Target, a twin-arginine translocation pathway signal protein from Acetobacteraceae: MSRPSVSRRGVLAASLAATAASIPAVASSCPAPGPDAVLLDVLARFWLAERVILAMEASTEPPLADPEYPAWEAKFDGLIASRAQAMGQMAGIRSMTPEGRRGKAQVVERCLPSSVRWGDGGMQTPESLLALSLARDVAGGAA

Starting design, a 64-residue minibinder: MSEAEVKELAREYGRHVRHNFMAIAKELVARGDLTLEEFEEVYKEFYAEKQAEFDEYIAELRRQ

Here is the predicted structure of the unmutated complex.
Amino acid sequence: MSRPSVSRRGVLAASLAATAASIPAVASSCPAPGPDAVLLDVLARFWLAERVILAMEASTEPPLADPEYPAWEAKFDGLIASRAQAMGQMAGIRSMTPEGRRGKAQVVERCLPSSVRWGDGGMQTPESLLALSLARDVAGGAA
Amino acid sequence: MSEAEVKELAREYGRHVRHNFMAIAKELVARGDLTLEEFEEVYKEFYAEKQAEFDEYIAELRRQ
């Protein structure tokens, strides 16, 4: 299995699939969550939504009159909202590790050019807030 | 500017413009202010206009 896409399984899931070890257990010794465990989970949710959105955009959209259109649209809009929510969440989370900082930087690289290019722009958009948070994390370093 | 870059810009633009138009048009259909047939005509005209705007944007970038 290659690792072509980010998912929730990744960072915490090793803990989790095991998960569930997870879930499995008190029987296992619980390693302390990493300092960026919450952030990495939010990053995974962002990329899950983005990848499904991209797959939907690459597929033929049903015509407006098609009975499938309402379900397609609800899914698309829900994923857009989930993506935006994850961005807003990560903007409020200080990254504490190089992996967390890289993850936030990757989201900024994905989203900020589009936001500047097409949006009405402003420091209150999720993309702008995320960019500011990433810049502060980089400037603060290992503090 | 490569074809791949133009294609990615087109995808971004399409995602950007979809949201507001569809919400408004669907409310009008649900209220009975548009028939579904009228909505499909407006939809086609809207996307033709947005395609033209995108094409002009790309043309301007290529002139830089």
């Amino acid at each position: 299995m290659s690792r072509p896409s980010v998912s929730r399984r990744g960072v915490l899931a090793a803990s989790l699939a095991a998960t569930a070890a997870s879930i499995p257990a008190v029987a296992s010794s619980c390693p302390a969550p990493g300092p960026d465990a919450v952030l990495l989970d939010v990053l995974a949710r962002f990329w899950l939504a983005e990848r499904v959105i991209l797959a939907m955009e690459a597929s033929t959209e049903p015509p407006l009159a098609d009975p499938e259109y309402p379900a397609w649209e609800a899914k698309f809009d829900g994923l857009i909202a989930s993506r935006a929510q994850a961005m807003g969440q990560m903007a409020g989370i200080r990254s504490m590790t190089p992996e967390g900082r890289r993850g936030k930087a990757q989201v900024v690289e994905r989203c900020l050019p589009s936001s500047v290019r097409w949006g009405d722009g402003g420091m209150q958009t999720p993309e702008s807030l995320l960019a500011l948070s990433l810049a502060r994390d980089v400037a603060g370093g290992a503090a | 500017m490569s074809e791949a870059e133009v294609k990615e810009l087109a995808r971004e633009y399409g995602r950007h413009v979809r949201h507001n138009f569809m919400a408004i048009a669907k409310e009008l259909v649900a209220r009975g202010d548009l028939t579904l047939e009228e909505f499909e005509e407006v939809y086609k005209e809207f996307y033709a206009e947005k395609q033209a705007e995108f094409d002009e944007y790309i043309a301007e970038l290529r002139r830089q």

The binder's first helix runs from the target's Arg117–Trp118 loop, past acidic Glu50 and Glu57, to a helix bearing Trp72, Glu73, Phe76 and Asp77. Its second helix meets the target's loop residues Leu64 and Trp118. All structures and outcomes here are computed, and none has been confirmed by experiment. Each design makes substitutions in the parent, the best binder so far, and is compared with it.

What do L9E in the first helix and F39Y in the second do together?

Prediction: The modelled interface deteriorates sharply. Binder Leu9 and Phe39 rest against target Arg117 and Leu64, respectively, in the parent. Making both more polar may spoil this packing, but the variant has no reliable pose to inspect.

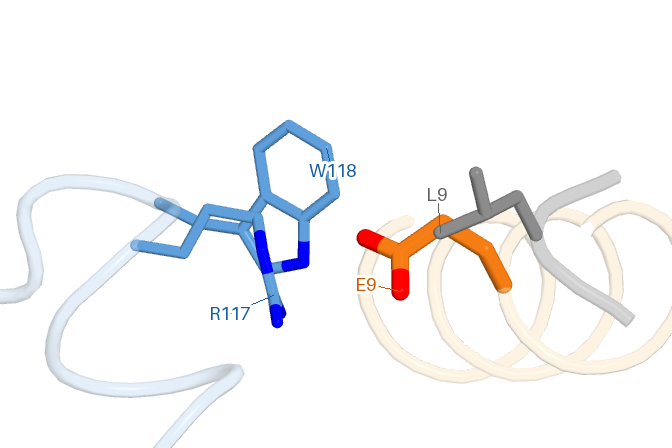
L9E near target Arg117 and Trp118, with the old side chain gray, the new one orange and target residues blue. In every panel, a dashed line is a polar contact in that particular model; only those that persist from model to model count as bonds in the text.

How does a design with E12Y, H16M, M22I and F54V fare?

Prediction: It is expected to bind far less well and cannot be placed confidently. The parent's Glu12 forms a salt bridge with target Arg117 and, like its His16, hydrogen-bonds to target Trp118. Replacing these polar groups is a plausible cause, though no substitution is isolated.

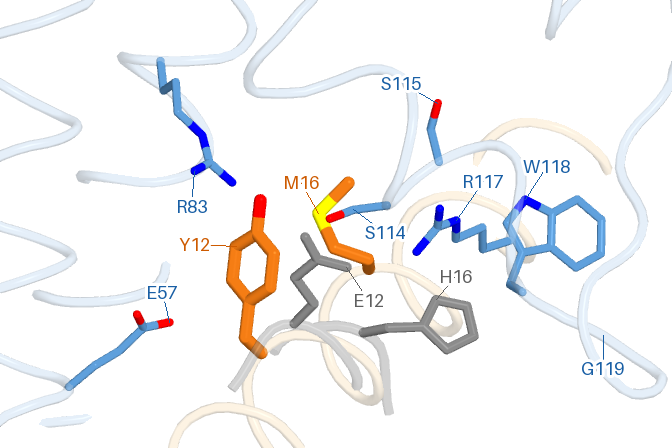
E12Y and H16M beside target Ser114, Arg117 and Trp118.

What follows from V29K, late in the first helix?

Prediction: V29K is predicted to boost binding and is carried forward. Valine has no steady contact, while lysine grazes target Glu73, perhaps complementing this acidic patch. The binder also shifts, gaining packing at Leu9 and Glu40 but losing salt bridges at Glu8 and Lys26, so the benefit may be indirect.

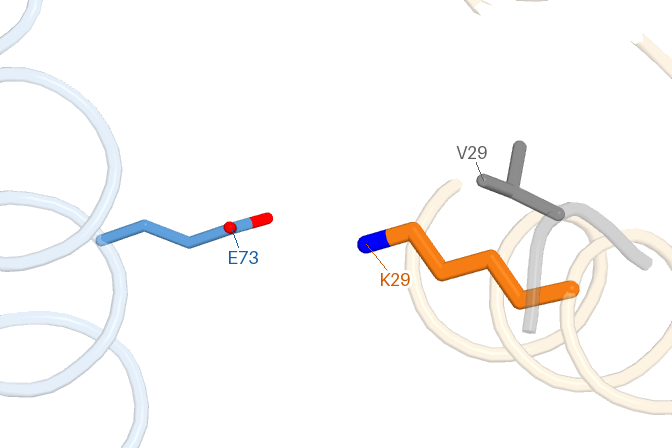
V29K near target Glu73, with the old binder laid onto the new pose.

What happens with E3V, R18M, M22Y and Y57V?

Prediction: Computed binding falls steeply, leaving no dependable pose. In the parent, binder Arg18 pairs with target Glu73 and Asp77, which methionine cannot do, and binder Tyr57 lies against target Trp118. Either loss could matter, as could the other substitutions.

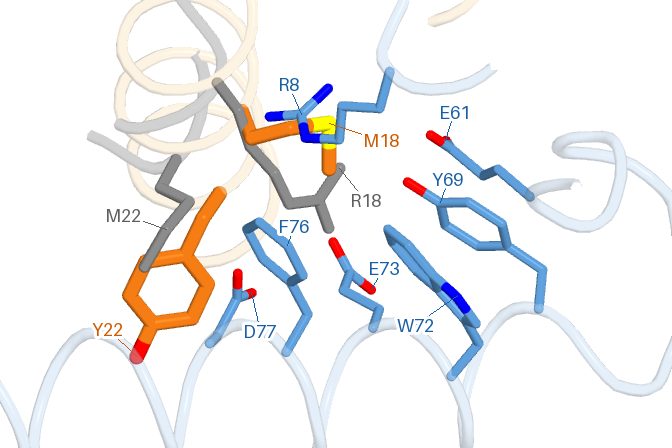
R18M and M22Y overlaid on the parent's pose, near target Trp72, Glu73, Phe76 and Asp77.

What does L9E do alone?

Prediction: It is predicted to diminish binding greatly, and no convincing complex emerges. Binder Leu9 now touches both Arg117 and Trp118 of the target. Glutamate might attract the arginine, but hydrophobic packing appears more valuable here.

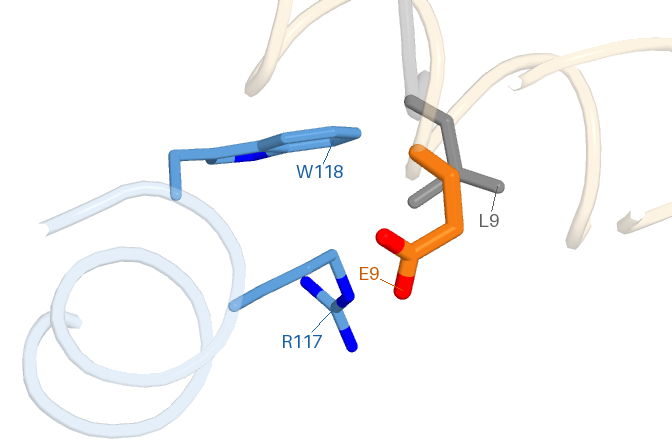
L9E overlaid on the parent's pose, beside target Arg117 and Trp118.

How about L9A with the second-helix substitution Y47F?

Prediction: The modelled interface deteriorates badly, and its geometry is uncertain. Alanine probably cannot fill leucine's place against target Arg117 and Trp118. Binder Tyr47 only brushes target Arg8, although the loss of its hydroxyl may contribute.

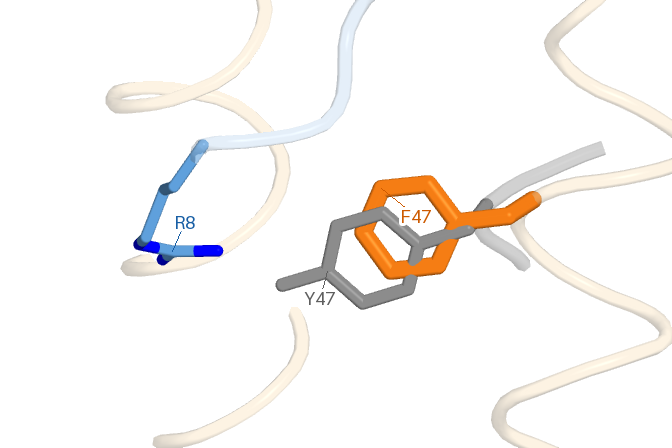
Y47F overlaid on the parent's pose, near target Arg8.

What comes of combining L9M, E12N, M22L and Y47E?

Prediction: Expected binding is much weaker, with no trustworthy placement. Binder positions 9 and 22 stay hydrophobic, but Asn12 lacks the charge that pairs with target Arg117, and Glu47 adds a new one. Their effects cannot be separated.

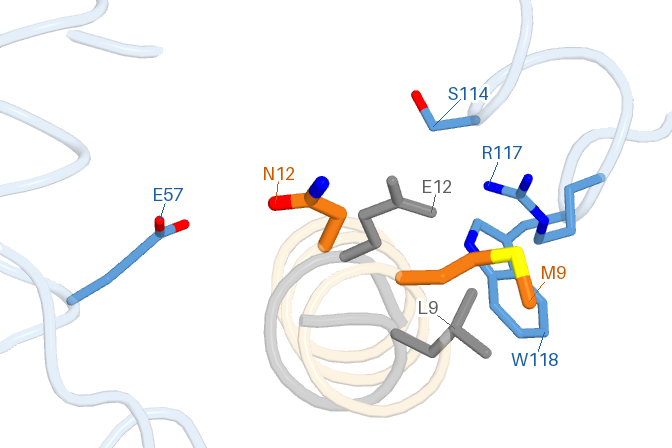
E12N and L9M overlaid on the parent's pose, near target Ser114, Arg117 and Trp118.

What is the effect of M22R and Q51K, one in each helix?

Prediction: Modelled binding is about unchanged, and the parent stays. Binder Met22 leans on target Asp77, whereas arginine forms salt bridges to it and to Glu73. However, binder Lys51 loses glutamine's hydrogen bonds to the target backbone at Pro4 and Val6, and the pose shifts. Gains and losses may cancel.

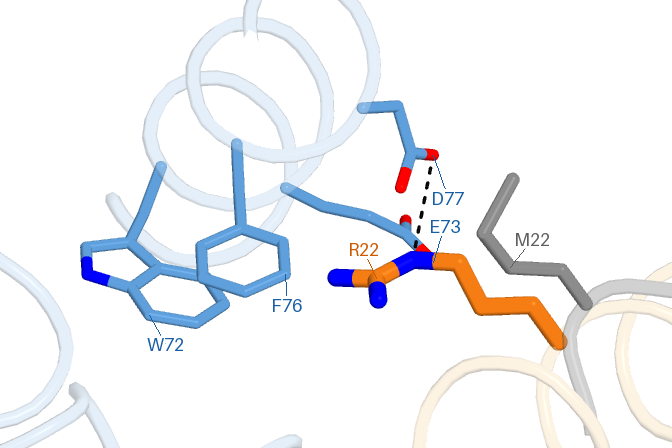
M22R among target Trp72, Glu73, Phe76 and Asp77.

How do H16F and the second-helix trio F39I, E40D and Y43R perform?

Prediction: The modelled interface improves greatly, and all four enter the parent. Binder Arg43 keeps tyrosine's contact with target Leu64, adding a salt bridge to Glu61 and a hydrogen bond to the Pro62 backbone. Binder Asp40 gains hydrogen bonds to the backbone of target Leu64 and Ala65, and binder Ile39 settles against that leucine. Binder Phe16 still meets target Trp118, without histidine's hydrogen bond. A better grip on the Leu64 loop probably helps, but the pose shifts and the credit is shared.

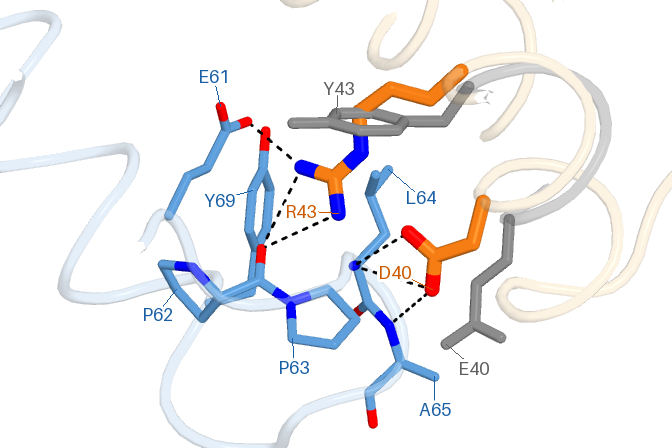
Y43R and E40D along target Glu61 to Ala65, with the old binder laid onto the new pose.

What do E12D and H19L do in the first helix?

Prediction: The pair is predicted to boost binding, and both are kept. The binder's shorter Asp12 retains its links to target Arg117 and Trp118 and adds a hydrogen bond to Ser114. Where binder His19 scarcely reaches the surface, leucine nestles against the target's hydrophobic Phe76 and Ile80. Either change could be responsible.

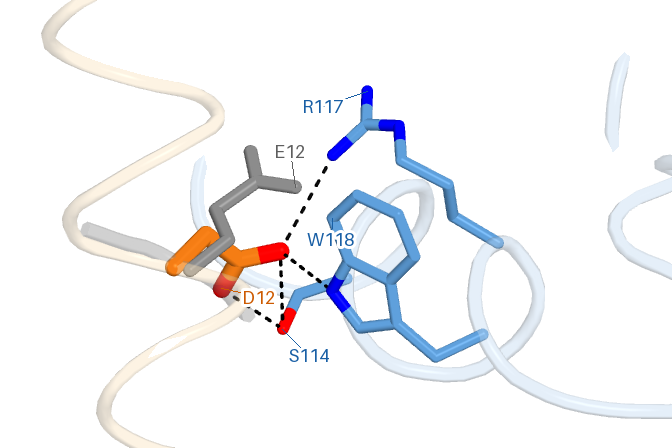
E12D beside target Ser114, Arg117 and Trp118.

What if M22R is paired with nearby A25L?

Prediction: The modelled interface deteriorates. Binder Arg22 pairs with target Glu73 and Asp77, and binder Leu25 reaches target Leu64 and Tyr69. Yet binder Lys26 loses its salt bridges to those same acids, suggesting that the two positive side chains compete.

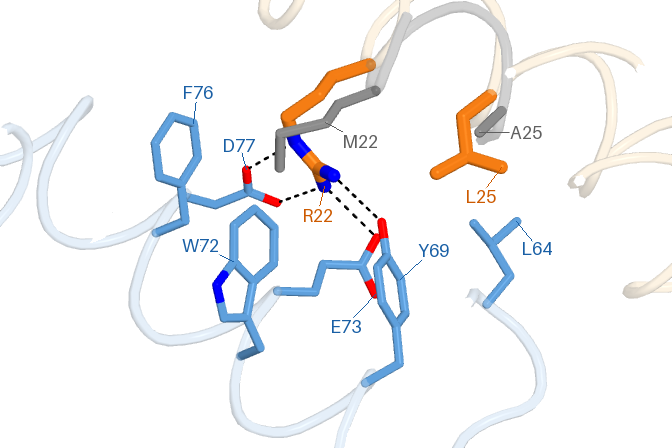
M22R and A25L near target Leu64, Tyr69, Glu73 and Asp77.

How does K26S compare with the parent?

Prediction: Computed binding drops sharply. Binder Lys26 bridges target Glu73 and Asp77, while short, neutral serine makes no lasting contact. The pose shifts and distant salt bridges disappear, so this lysine seems to anchor the first helix.

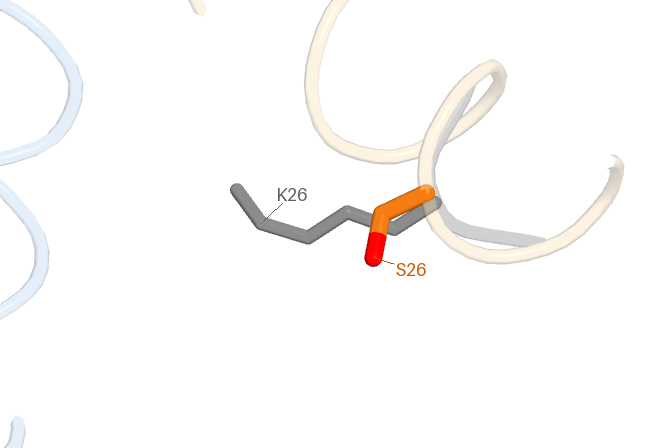
K26S, with the old binder laid onto the new pose and no target residue close enough to draw.

What results from R15M, M22Y, K29H and R43S?

Prediction: The set is predicted to diminish binding severely, and its placement is unresolved. In the parent, binder Arg15 pairs with target Glu50 and Glu57, Lys29 with target Glu73, and Arg43 with target Glu61. Removing so much complementary charge is the likely cause.

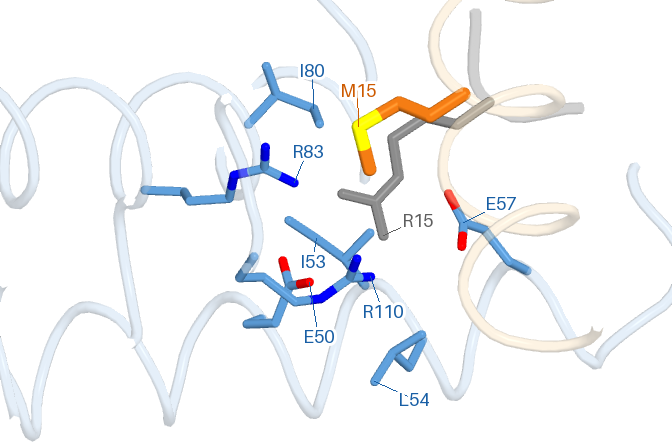
R15M near target Glu50, Glu57, Arg83 and Arg110.

How do D12Y and A25I affect the design?

Prediction: The modelled interface deteriorates markedly. Binder Tyr12 reaches target Arg110 and Pro113 but gives up aspartate's salt bridge to Arg117 and hydrogen bonds to Ser114 and Trp118. That trade probably outweighs any benefit from binder Ile25 resting on target Leu64.

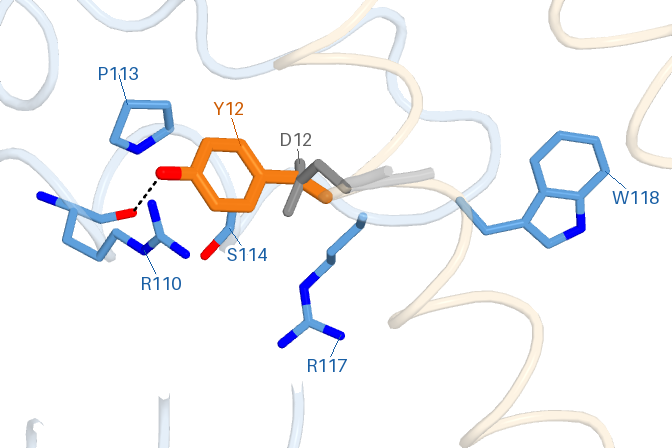
D12Y among target Arg110, Pro113, Ser114, Arg117 and Trp118.

What does lengthening an acid through D40E do?

Prediction: Expected binding holds roughly steady, and the parent keeps Asp40. Glutamate preserves the contact with target Pro63 and the hydrogen bond to the Leu64 backbone, though not that to Ala65. Either acid appears to suit this loop.

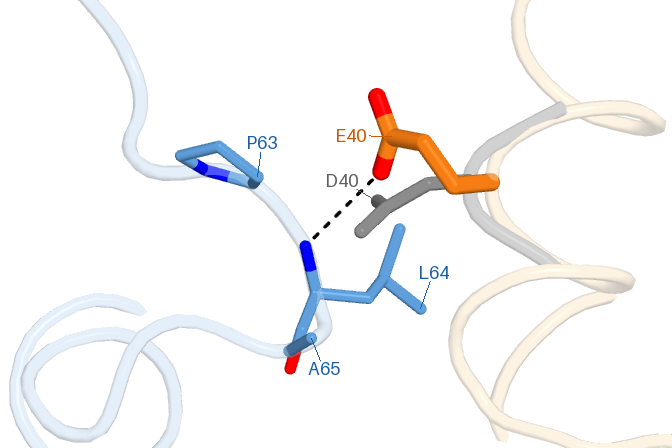
D40E beside target Pro63, Leu64 and Ala65.

What happens when R15E accompanies K29L?

Prediction: Modelled binding is far weaker, without a credible pose. Binder Glu15 would face target Glu50 and Glu57, probably turning attraction into repulsion, while binder Leu29 cannot form a salt bridge with target Glu73. Both may contribute.

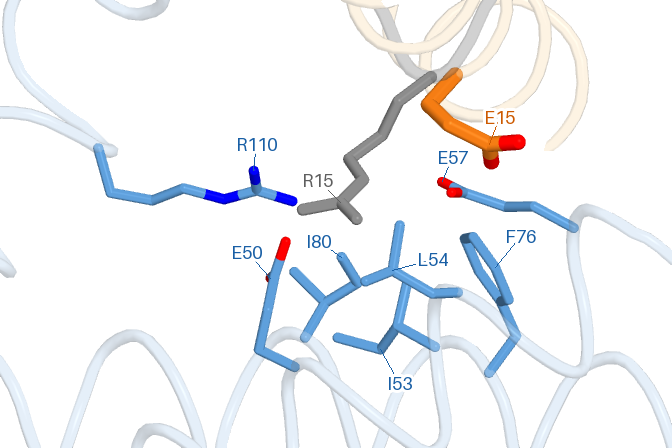
R15E overlaid on the parent's pose, near target Glu50 and Glu57.

Where do L9E, D12E, E37A and Y47K leave the design?

Prediction: Together they are predicted to diminish binding. Binder Glu9 gains a salt bridge with target Arg117 but loses leucine's contact with Trp118, and binder Glu12 retains only packing against target Ser114. The two acids may compete for the arginine. The binder also loses Tyr47's hydrogen bond to target Glu61 and most of Glu37's contact with target Ala65.

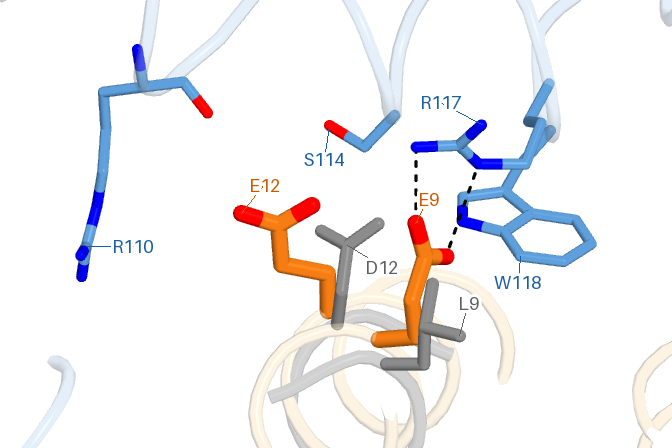
D12E and L9E near target Ser114, Arg117 and Trp118.

What does R43T do by itself?

Prediction: The modelled interface deteriorates greatly. Threonine only skims target Leu64, losing arginine's salt bridge to Glu61 and hydrogen bond to the Pro62 backbone. Reach and positive charge both seem valuable at this loop.

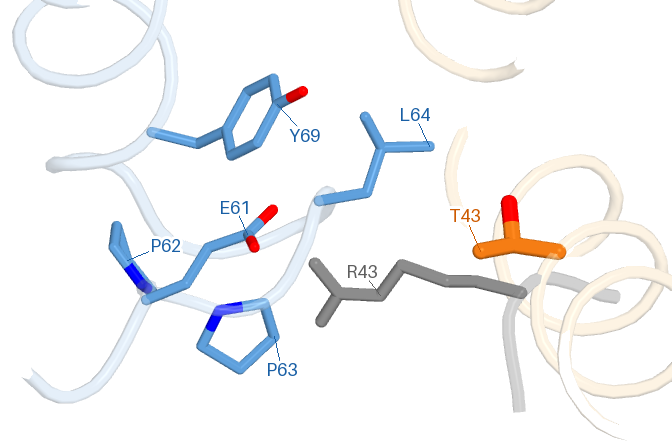
R43T beside target Glu61, Pro62 and Leu64.

How does D12N fare with Y57G in the second helix?

Prediction: Computed binding declines. Binder Asn12 touches target Ser114 without aspartate's salt bridge or hydrogen bonds. Glycine removes a ring that lies against target Trp118 and may also loosen the helix, so neither substitution takes sole blame.

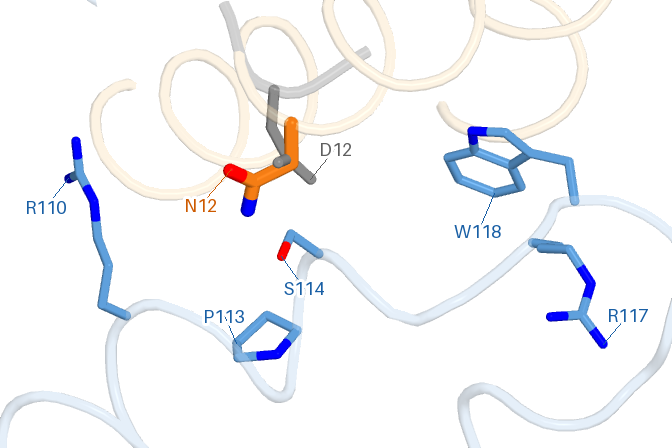
D12N near target Ser114, Arg117 and Trp118.

The best design overall carries E12D, H16F, H19L, V29K, F39I, E40D and Y43R. Its interface is confidently modelled, and it is predicted to bind far better than the start.

Its sequence: MSEAEVKELARDYGRFVRLNFMAIAKELKARGDLTLEEIDEVRKEFYAEKQAEFDEYIAELRRQ

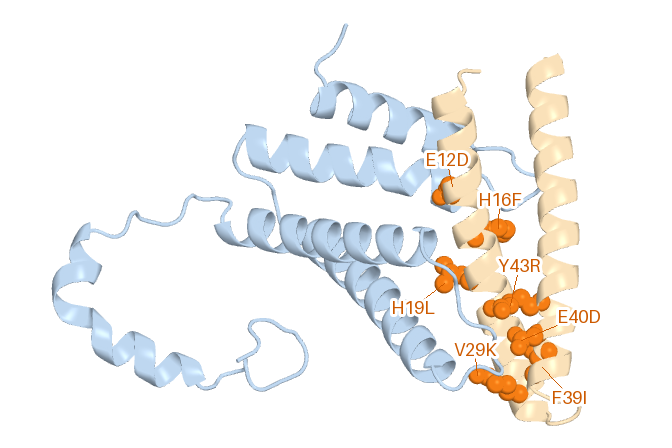
The whole final complex, with the target pale blue, the binder pale orange and side chains that differ from the start as orange spheres.

The predictions favor a binder that holds both target loops and matches the acidic surface between them. At the target's Arg117 and Trp118, they favor hydrophobic Leu9 and a short acid at binder position 12, with the binder's Tyr13, Phe16, Phe54 and Tyr57 around the tryptophan. Along the first helix, binder Arg15, Arg18, Lys26 and Lys29 supply positive charge, while Leu19 and Met22 cover target Phe76. At the target's Leu64 loop, the preferred binder has Arg43, either acid at position 40 and hydrophobic Ile39.

Single substitutions give the clearest support for binder Leu9, Lys26, Lys29 and Arg43. The predictions disfavor an acid at position 9 and short, neutral side chains at 26 or 43. Less directly, combined substitutions argue against removing the acid at 12, neutralizing or reversing the charge at 15, and adding a charge whose partners are already engaged.